Client: What is the target, and where does the binder sit?

Consultant: It is GabR, a helix-turn-helix transcriptional regulator from Anaerococcus, possibly just one domain of it. The site spans several helices, neighbouring loops and a little strand. Every structure and outcome here is a computed prediction, untested by experiment.

Client: The target sequence is: MDILINAQSEDPIYIQIKNQIIKAIIEGSLKNNEQLPSLRGLAKELKVSILTVNRAYTELESEGFIVGVQGSGFFVGDTQSLIVKEQYIREIENLFSQAVNLANISNLNLKDLKQLLEMIYKIEIND

The starting design, a 65-residue helical minibinder, is: PLSLSEKIRIERRILDALYALEQEVAKSGSDDDMEAFNELDEAIIAFLAELFGPDFYKRFEDDDD

The two are predicted to dock like this:
Amino acid sequence: MDILINAQSEDPIYIQIKNQIIKAIIEGSLKNNEQLPSLRGLAKELKVSILTVNRAYTELESEGFIVGVQGSGFFVGDTQSLIVKEQYIREIENLFSQAVNLANISNLNLKDLKQLLEMIYKIEIND
Amino acid sequence: PLSLSEKIRIERRILDALYALEQEVAKSGSDDDMEAFNELDEAIIAFLAELFGPDFYKRFEDDDD
């Protein structure tokens, strides 16, 4: 697994580790049930604190990307639904960006956009 | 003796400081500063193990082979 730490990044190191593992899962270079490096092994490879790797893995586990199995290590979880969810989230972000652009043209502010979104959400959930 | 909630607050403060220091040392590019950081990191791990007992080390045991 090719994780690269950018010391000049504004992202904390544990975020960089986390995001690169998620990317590998989404791209398929880490497959379902594949074993990740151990906490100590990855910390040694990256020359970072084991506590930093632990935070990245803990957050990945809480988000469902990996699972820790005591005595065996960490494994990629069943991530097919997570991969599809990430694709939908990315599409939603793109749609929000387009909506913000239209709001600027139409002189709608953030409060107006929040109200519109709330109304649309209520329609879709209730019917 | 410290309560569990006090231990958790201490851990959080120590870890937040450790993460920030690690980032600053990494930016410096200094091998001497990184070596000093690694000594501090080991001391912090030992302190947290004393604070929380043997269960703290269980999350790292998968690496000992």
């Amino acid at each position: 697994m090719d994780i690269l730490i950018n010391a000049q990044s504004e992202d904390p190191i544990y975020i960089q580790i986390k995001n690169q593992i998620i990317k590998a899962i989404i791209e398929g270079s880490l497959k379902n049930n594949e074993q990740l490096p151990s906490l100590r092994g990855l910390a040694k490879e990256l020359k970072v604190s084991i506590l930093t790797v632990n935070r990245a893995y803990t957050e990945l586990e809480s988000e469902g990307f990996i699972v820790g199995v005591q005595g065996s290590g960490f494994f990629v979880g069943d991530t097919q639904s997570l991969i599809v969810k990430e694709q939908y989230i990315r599409e939603i972000e793109n749609l929000f960006s387009q909506a913000v652009n239209l709001a600027n043209i139409s002189n709608l502010n953030l409060k107006d956009l929040k109200q519109l979104l709330e109304m649309i959400y209520k329609i879709e959930i209730n019917d | 003796p410290l309560s569990l909630s006090e231990k958790i607050r201490i851990e959080r403060r120590i870890l937040d400081a450790l993460y920030a220091l690690e980032q600053e040392v990494a930016k410096s590019g200094s091998d001497d500063d990184m070596e000093a950081f690694n000594e501090l990191d080991e001391a912090i791990i030992a302190f947290l193990a004393e604070l929380f007992g043997p269960d703290f080390y269980k999350r790292f045991e998968d690496d000992d082979d």

What does Y19L/E22H do?

Consultant: Predicted affinity falls sharply. In the starting template, binder Tyr19 lies against target Thr52 and Arg55, while Glu22 touches Ile13 and hydrogen-bonds to Thr52 and the Ser49 backbone. The variant cannot be placed reliably. Histidine may be a poor substitute for a hydrogen-bond-accepting carboxylate, though either replacement could be responsible.

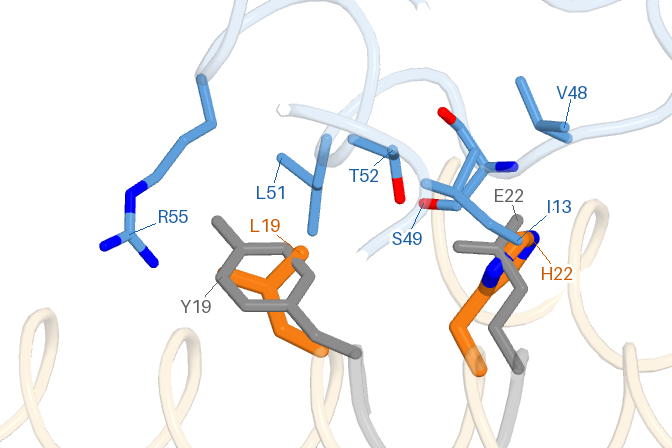
Y19L/E22H near target Ile13, Ser49, Thr52 and Arg55, with old side chains gray, new ones orange and target residues blue. The close-ups each come from a single predicted structure, whose polar contacts are dashed; the description keeps to bonds found in a majority of the models.

Client: And Q23E?

Consultant: The predicted effect is negative. Gln23, on the binder's first helix, hydrogen-bonds to the backbone of target Ser9 and Asp11 and rests against Pro12. With glutamate, the binding position becomes uncertain. An amide can donate hydrogen bonds to backbone carbonyls and a carboxylate cannot, which may explain the loss.

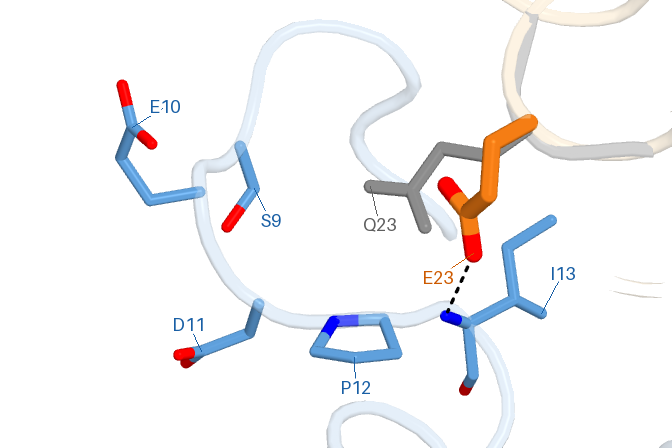
Q23E beside target residues Ser9 to Ile13.

Client: What about D41N/I44Y, on the second helix?

Consultant: Predicted affinity drops steeply. Binder Asp41 hydrogen-bonds to target Ser49, and Ile44 only grazes Leu51. No dependable arrangement emerges for the variant. Asparagine could weaken that bond, or tyrosine could crowd Leu51.

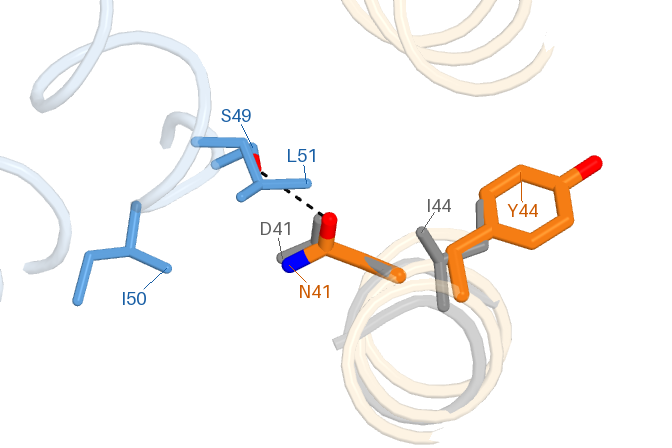
D41N/I44Y beside target Ser49, Ile50 and Leu51.

Client: How does F37L/A46P/R59G fare?

Consultant: Its predicted effect is negative, and its placement is unclear. Binder Phe37 and Ala46 have no lasting target contact, and Arg59 just brushes target Leu39 and Asn54, so lost contacts explain little. Proline and glycine both tend to destabilize helices, so the binder's fold may suffer.

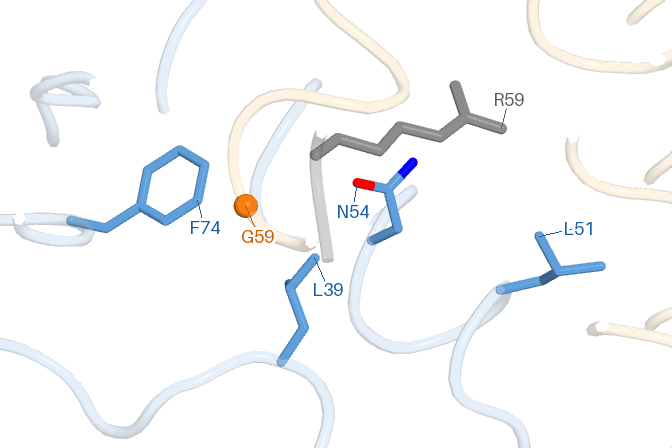
R59G near target Leu39, Leu51, Asn54 and Phe74.

Client: What happens with E22K/K27R/D63N?

Consultant: There is a large fall in predicted affinity, with no trustworthy complex. Binder Lys27 skims target Ala7 to Ser9, and Asp63 touches Ser38. I suspect Lys22 most, since it reverses the charge and cannot accept hydrogen bonds as Glu22 does, but it is not isolated.

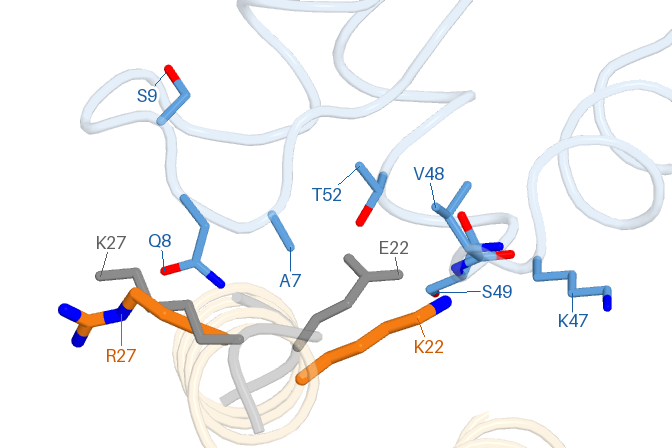
E22K and K27R, overlaid on the earlier design's pose, near target Ala7 to Ser9, Ser49 and Thr52.

Client: And L15Y by itself?

Consultant: The predicted effect is strongly negative. Leu15, on the binder's first helix, nestles against target Leu51, and with tyrosine the docking becomes unreliable. A bigger ring with a polar tip probably fits this hydrophobic contact badly.

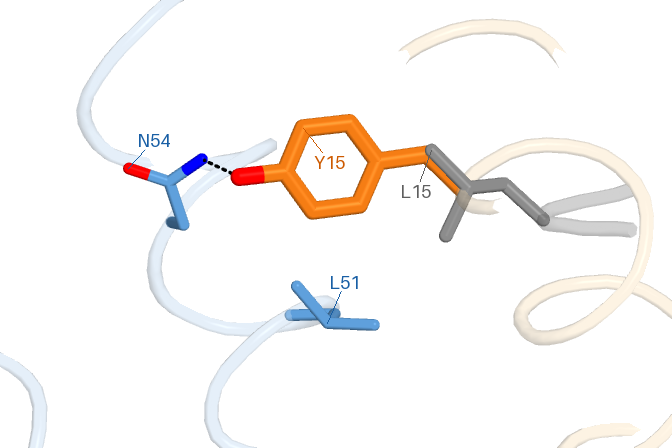
L15Y beside target Leu51 and Asn54.

Client: What of L48E/D62E?

Consultant: Predicted affinity falls a long way, and the binder's position is unresolved. Binder Leu48 only brushes target Leu51, as Asp62 does Ser38 and Gly71 to Gly73. Such faint contacts hardly explain it, though a charge at 48 might disturb the binder's hydrophobic packing.

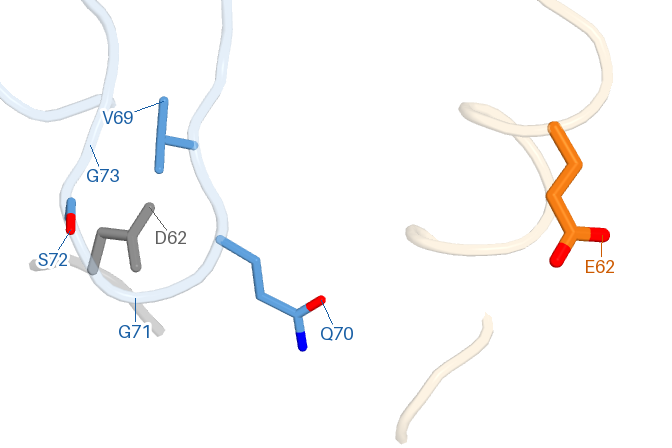
D62E, overlaid on the earlier design's pose, near target Val69 to Gly73.

Client: What does N38Y do?

Consultant: Predicted affinity rises sharply. Asn38, on the binder's second helix, has no consistent partner, whereas tyrosine hydrogen-bonds to the backbone of target Lys47. Its greater reach seems to supply a new anchor. Binder Asp62 also gains contact with target Ser38, while Phe60 loses Leu39. This becomes the template.

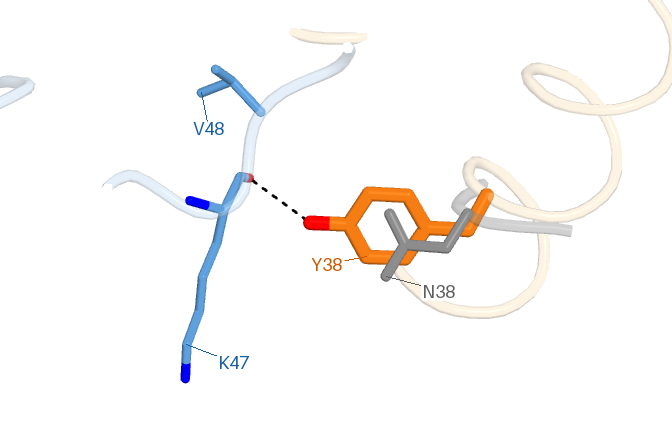
N38Y beside target Lys47 and Val48.

Client: On that template, how is E22F/Q23I?

Consultant: The predicted effect is heavily negative. Binder Glu22 bonds to target Ser49 and Thr52, and Gln23 to the Ser9 and Asp11 backbone. Neither new side chain can hydrogen-bond, which plausibly explains why no convincing complex appears.

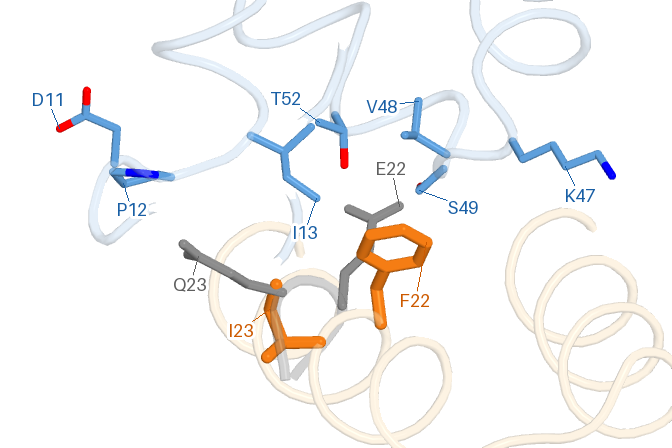
E22F/Q23I near target Asp11 to Ile13, Ser49 and Thr52.

Client: And L15Y/E22S/D41N?

Consultant: Predicted affinity plunges, leaving the placement uncertain. The replacements alter binder Leu15's contact with target Leu51 and the bonds from Glu22 and Asp41 to Ser49. Serine is probably too short to stand in for glutamate, but L15Y is damaging alone, so the other two cannot be judged.

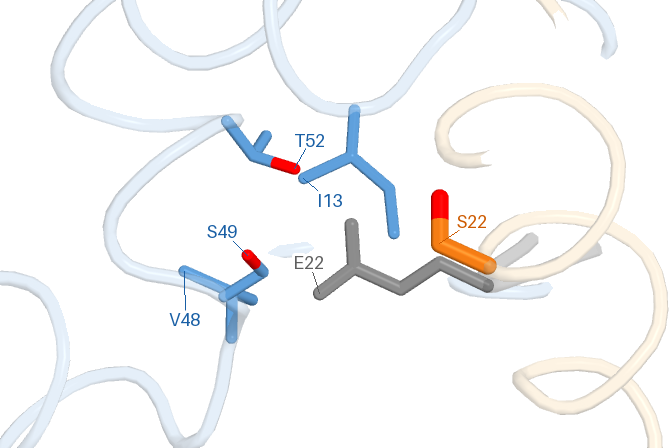
E22S, overlaid on the earlier design's pose, near target Ile13, Val48, Ser49 and Thr52.

Client: How about A26F/A43R?

Consultant: The predicted effect is positive. Ala26, on the binder's first helix, scarcely reaches target Ala7, while phenylalanine settles against Ile5, Ile13 and Val48. Binder position 43 has no regular target contact either way. Covering that hydrophobic patch is the likelier cause, although the replacements are not separated. Both enter the template.

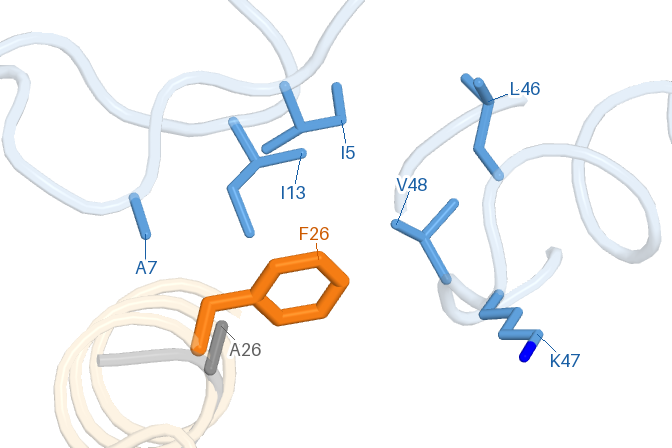
A26F among target Ile5, Ala7, Ile13 and Val48.

Client: What comes of L18F/Q23E/E61M?

Consultant: Predicted affinity falls. Binder Phe18 keeps leucine's contact with target Leu51 and adds Ser49. Glu23 trades the Ser9 and Asp11 backbone bonds for one to the Ile13 backbone, touching Pro12 and Ile13. Met61 loses a faint contact with Gln70, and binder Asp41 loses its bond to Ser49. Blame cannot be assigned from this variant alone.

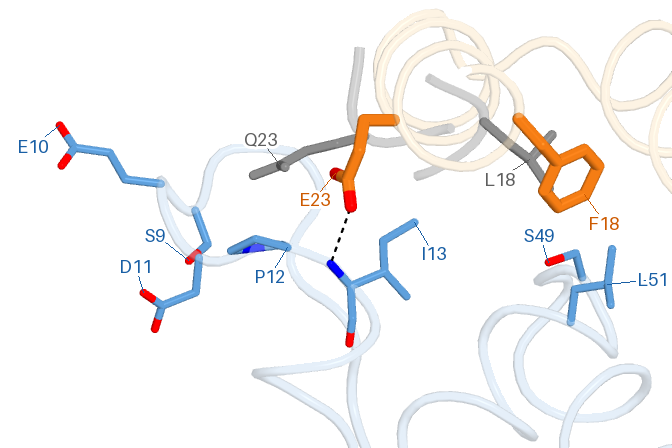
Q23E and L18F near target Ser9 to Ile13, Ser49 and Leu51.

Client: And Q23E alone on this template?

Consultant: Again the predicted effect is negative. Glu23 makes the same trade, and binder Leu18 loses target Leu51, while Tyr19 shifts from Tyr14 to Leu51. This loop appears to prefer a neutral amide, perhaps also because target Glu10 and Asp11 are acidic. Q23E could therefore account for the previous result.

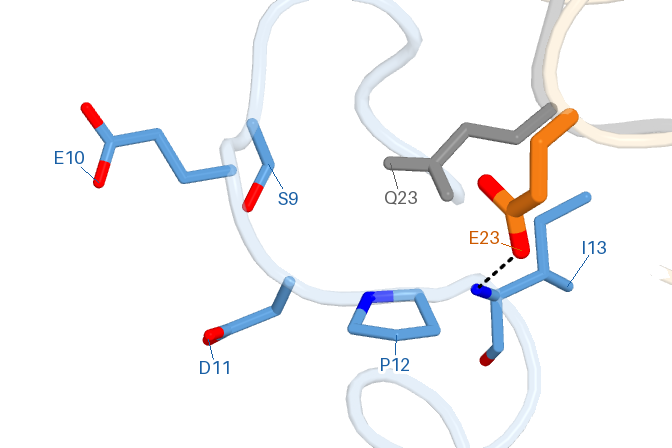
Q23E alongside target Ser9, Glu10, Asp11, Pro12 and Ile13.

Client: What about L18F/F37I/F60V?

Consultant: Predicted affinity rises. Binder Phe18 again spans target Ser49 and Leu51, and Ile37 gives up a marginal contact with Ser49. On the third helix, Val60 releases Ile50 and Leu51, keeps Asn54 and picks up Leu39. Binder Glu22 gains a further bond to Ser49, though Gln23 loses its bond to Ser9. Moving aromatic bulk may seat the helices better, but no single replacement earns the credit. The template takes all three.

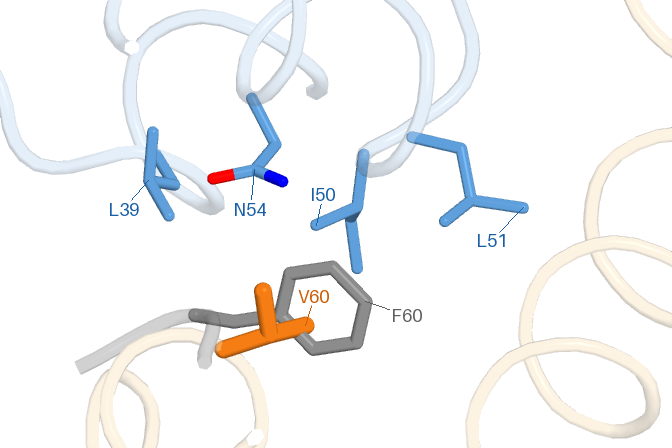
F60V near target Leu39, Ile50, Leu51 and Asn54.

Client: How does E24A/I44V do?

Consultant: The predicted effect is negative. Binder position 24 stays clear of the target, and Val44 still touches target Leu51, as isoleucine does. However, binder Asp41 loses its bond to the Leu51 backbone, and both Asp41 and Ile45 lose Ile50. The smaller valine may let the second helix shift, though E24A could contribute.

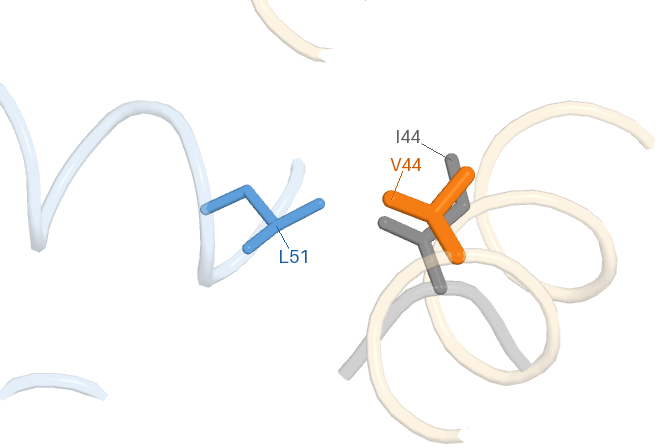
I44V beside target Leu51.

Client: And I45L?

Consultant: Predicted affinity falls. Binder Ile45 touches target Ile50 and Leu51, but leucine retains only Leu51. The salt bridges from binder Glu42 and Asp64 to target Arg40 also vanish, despite a new bond from the Val60 backbone to Arg40. The two side chains are the same size, so isoleucine's branching probably matters.

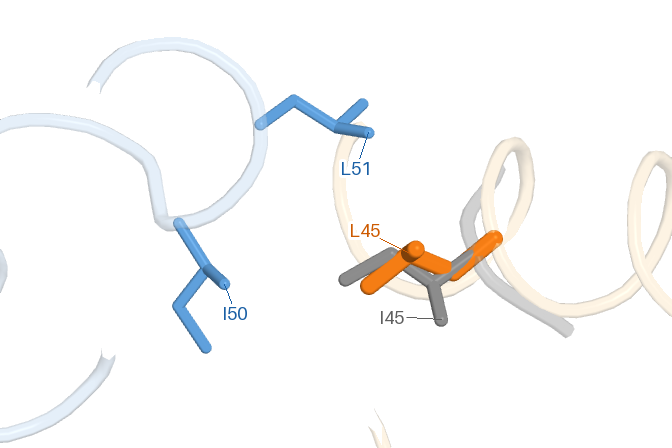
I45L beside target Ile50 and Leu51.

Client: Which design is best overall?

Consultant: The template carrying L18F/A26F/F37I/N38Y/A43R/F60V. Its predicted affinity is far above the starting design's, and its interface is modelled with confidence. Its sequence is: PLSLSEKIRIERRILDAFYALEQEVFKSGSDDDMEAIYELDERIIAFLAELFGPDFYKRVEDDDD

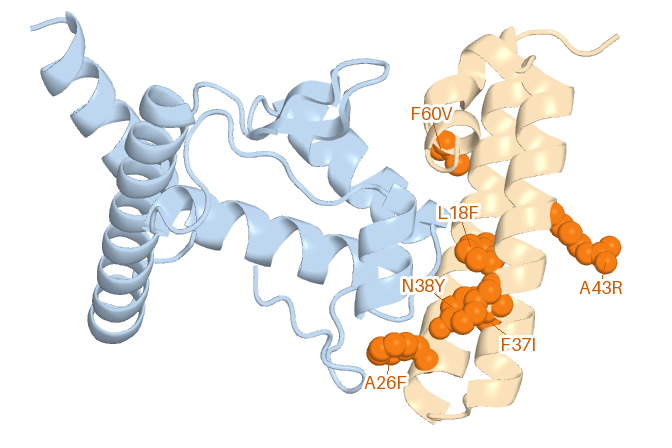
The whole final complex, with the target pale blue, the binder pale orange and side chains that differ from the start as orange spheres.

Client: So what does this target want from a binder?

Consultant: The predictions favor hydrophobic side chains around target Leu51: binder Leu15, Phe18, Tyr19, Ile44 and Ile45, the last also reaching Ile50. Beside them, they favor carboxylates, with Glu22 bonding to target Ser49 and Thr52, and Asp41 to the Ile50 and Leu51 backbone. Binder position 23 suits a neutral amide facing the target's Asp11 backbone.

The clearest single gain is binder Tyr38 reaching the target's Lys47 backbone. An aromatic at 26 over target Ile5, Ile13 and Val48 also looks favorable, as does a compact valine at 60, though both arrive with other replacements. At the edges, binder Glu42 and Asp64 pair with target Arg40, Asp16 with Arg55, and Arg59 with Glu61.

The predictions argue against binder Tyr15, Glu23 and Leu45. On evidence from combined replacements only, they also discourage replacing Glu22 or Asp41, resizing Ile44, charging position 48, or putting proline or glycine into the helices.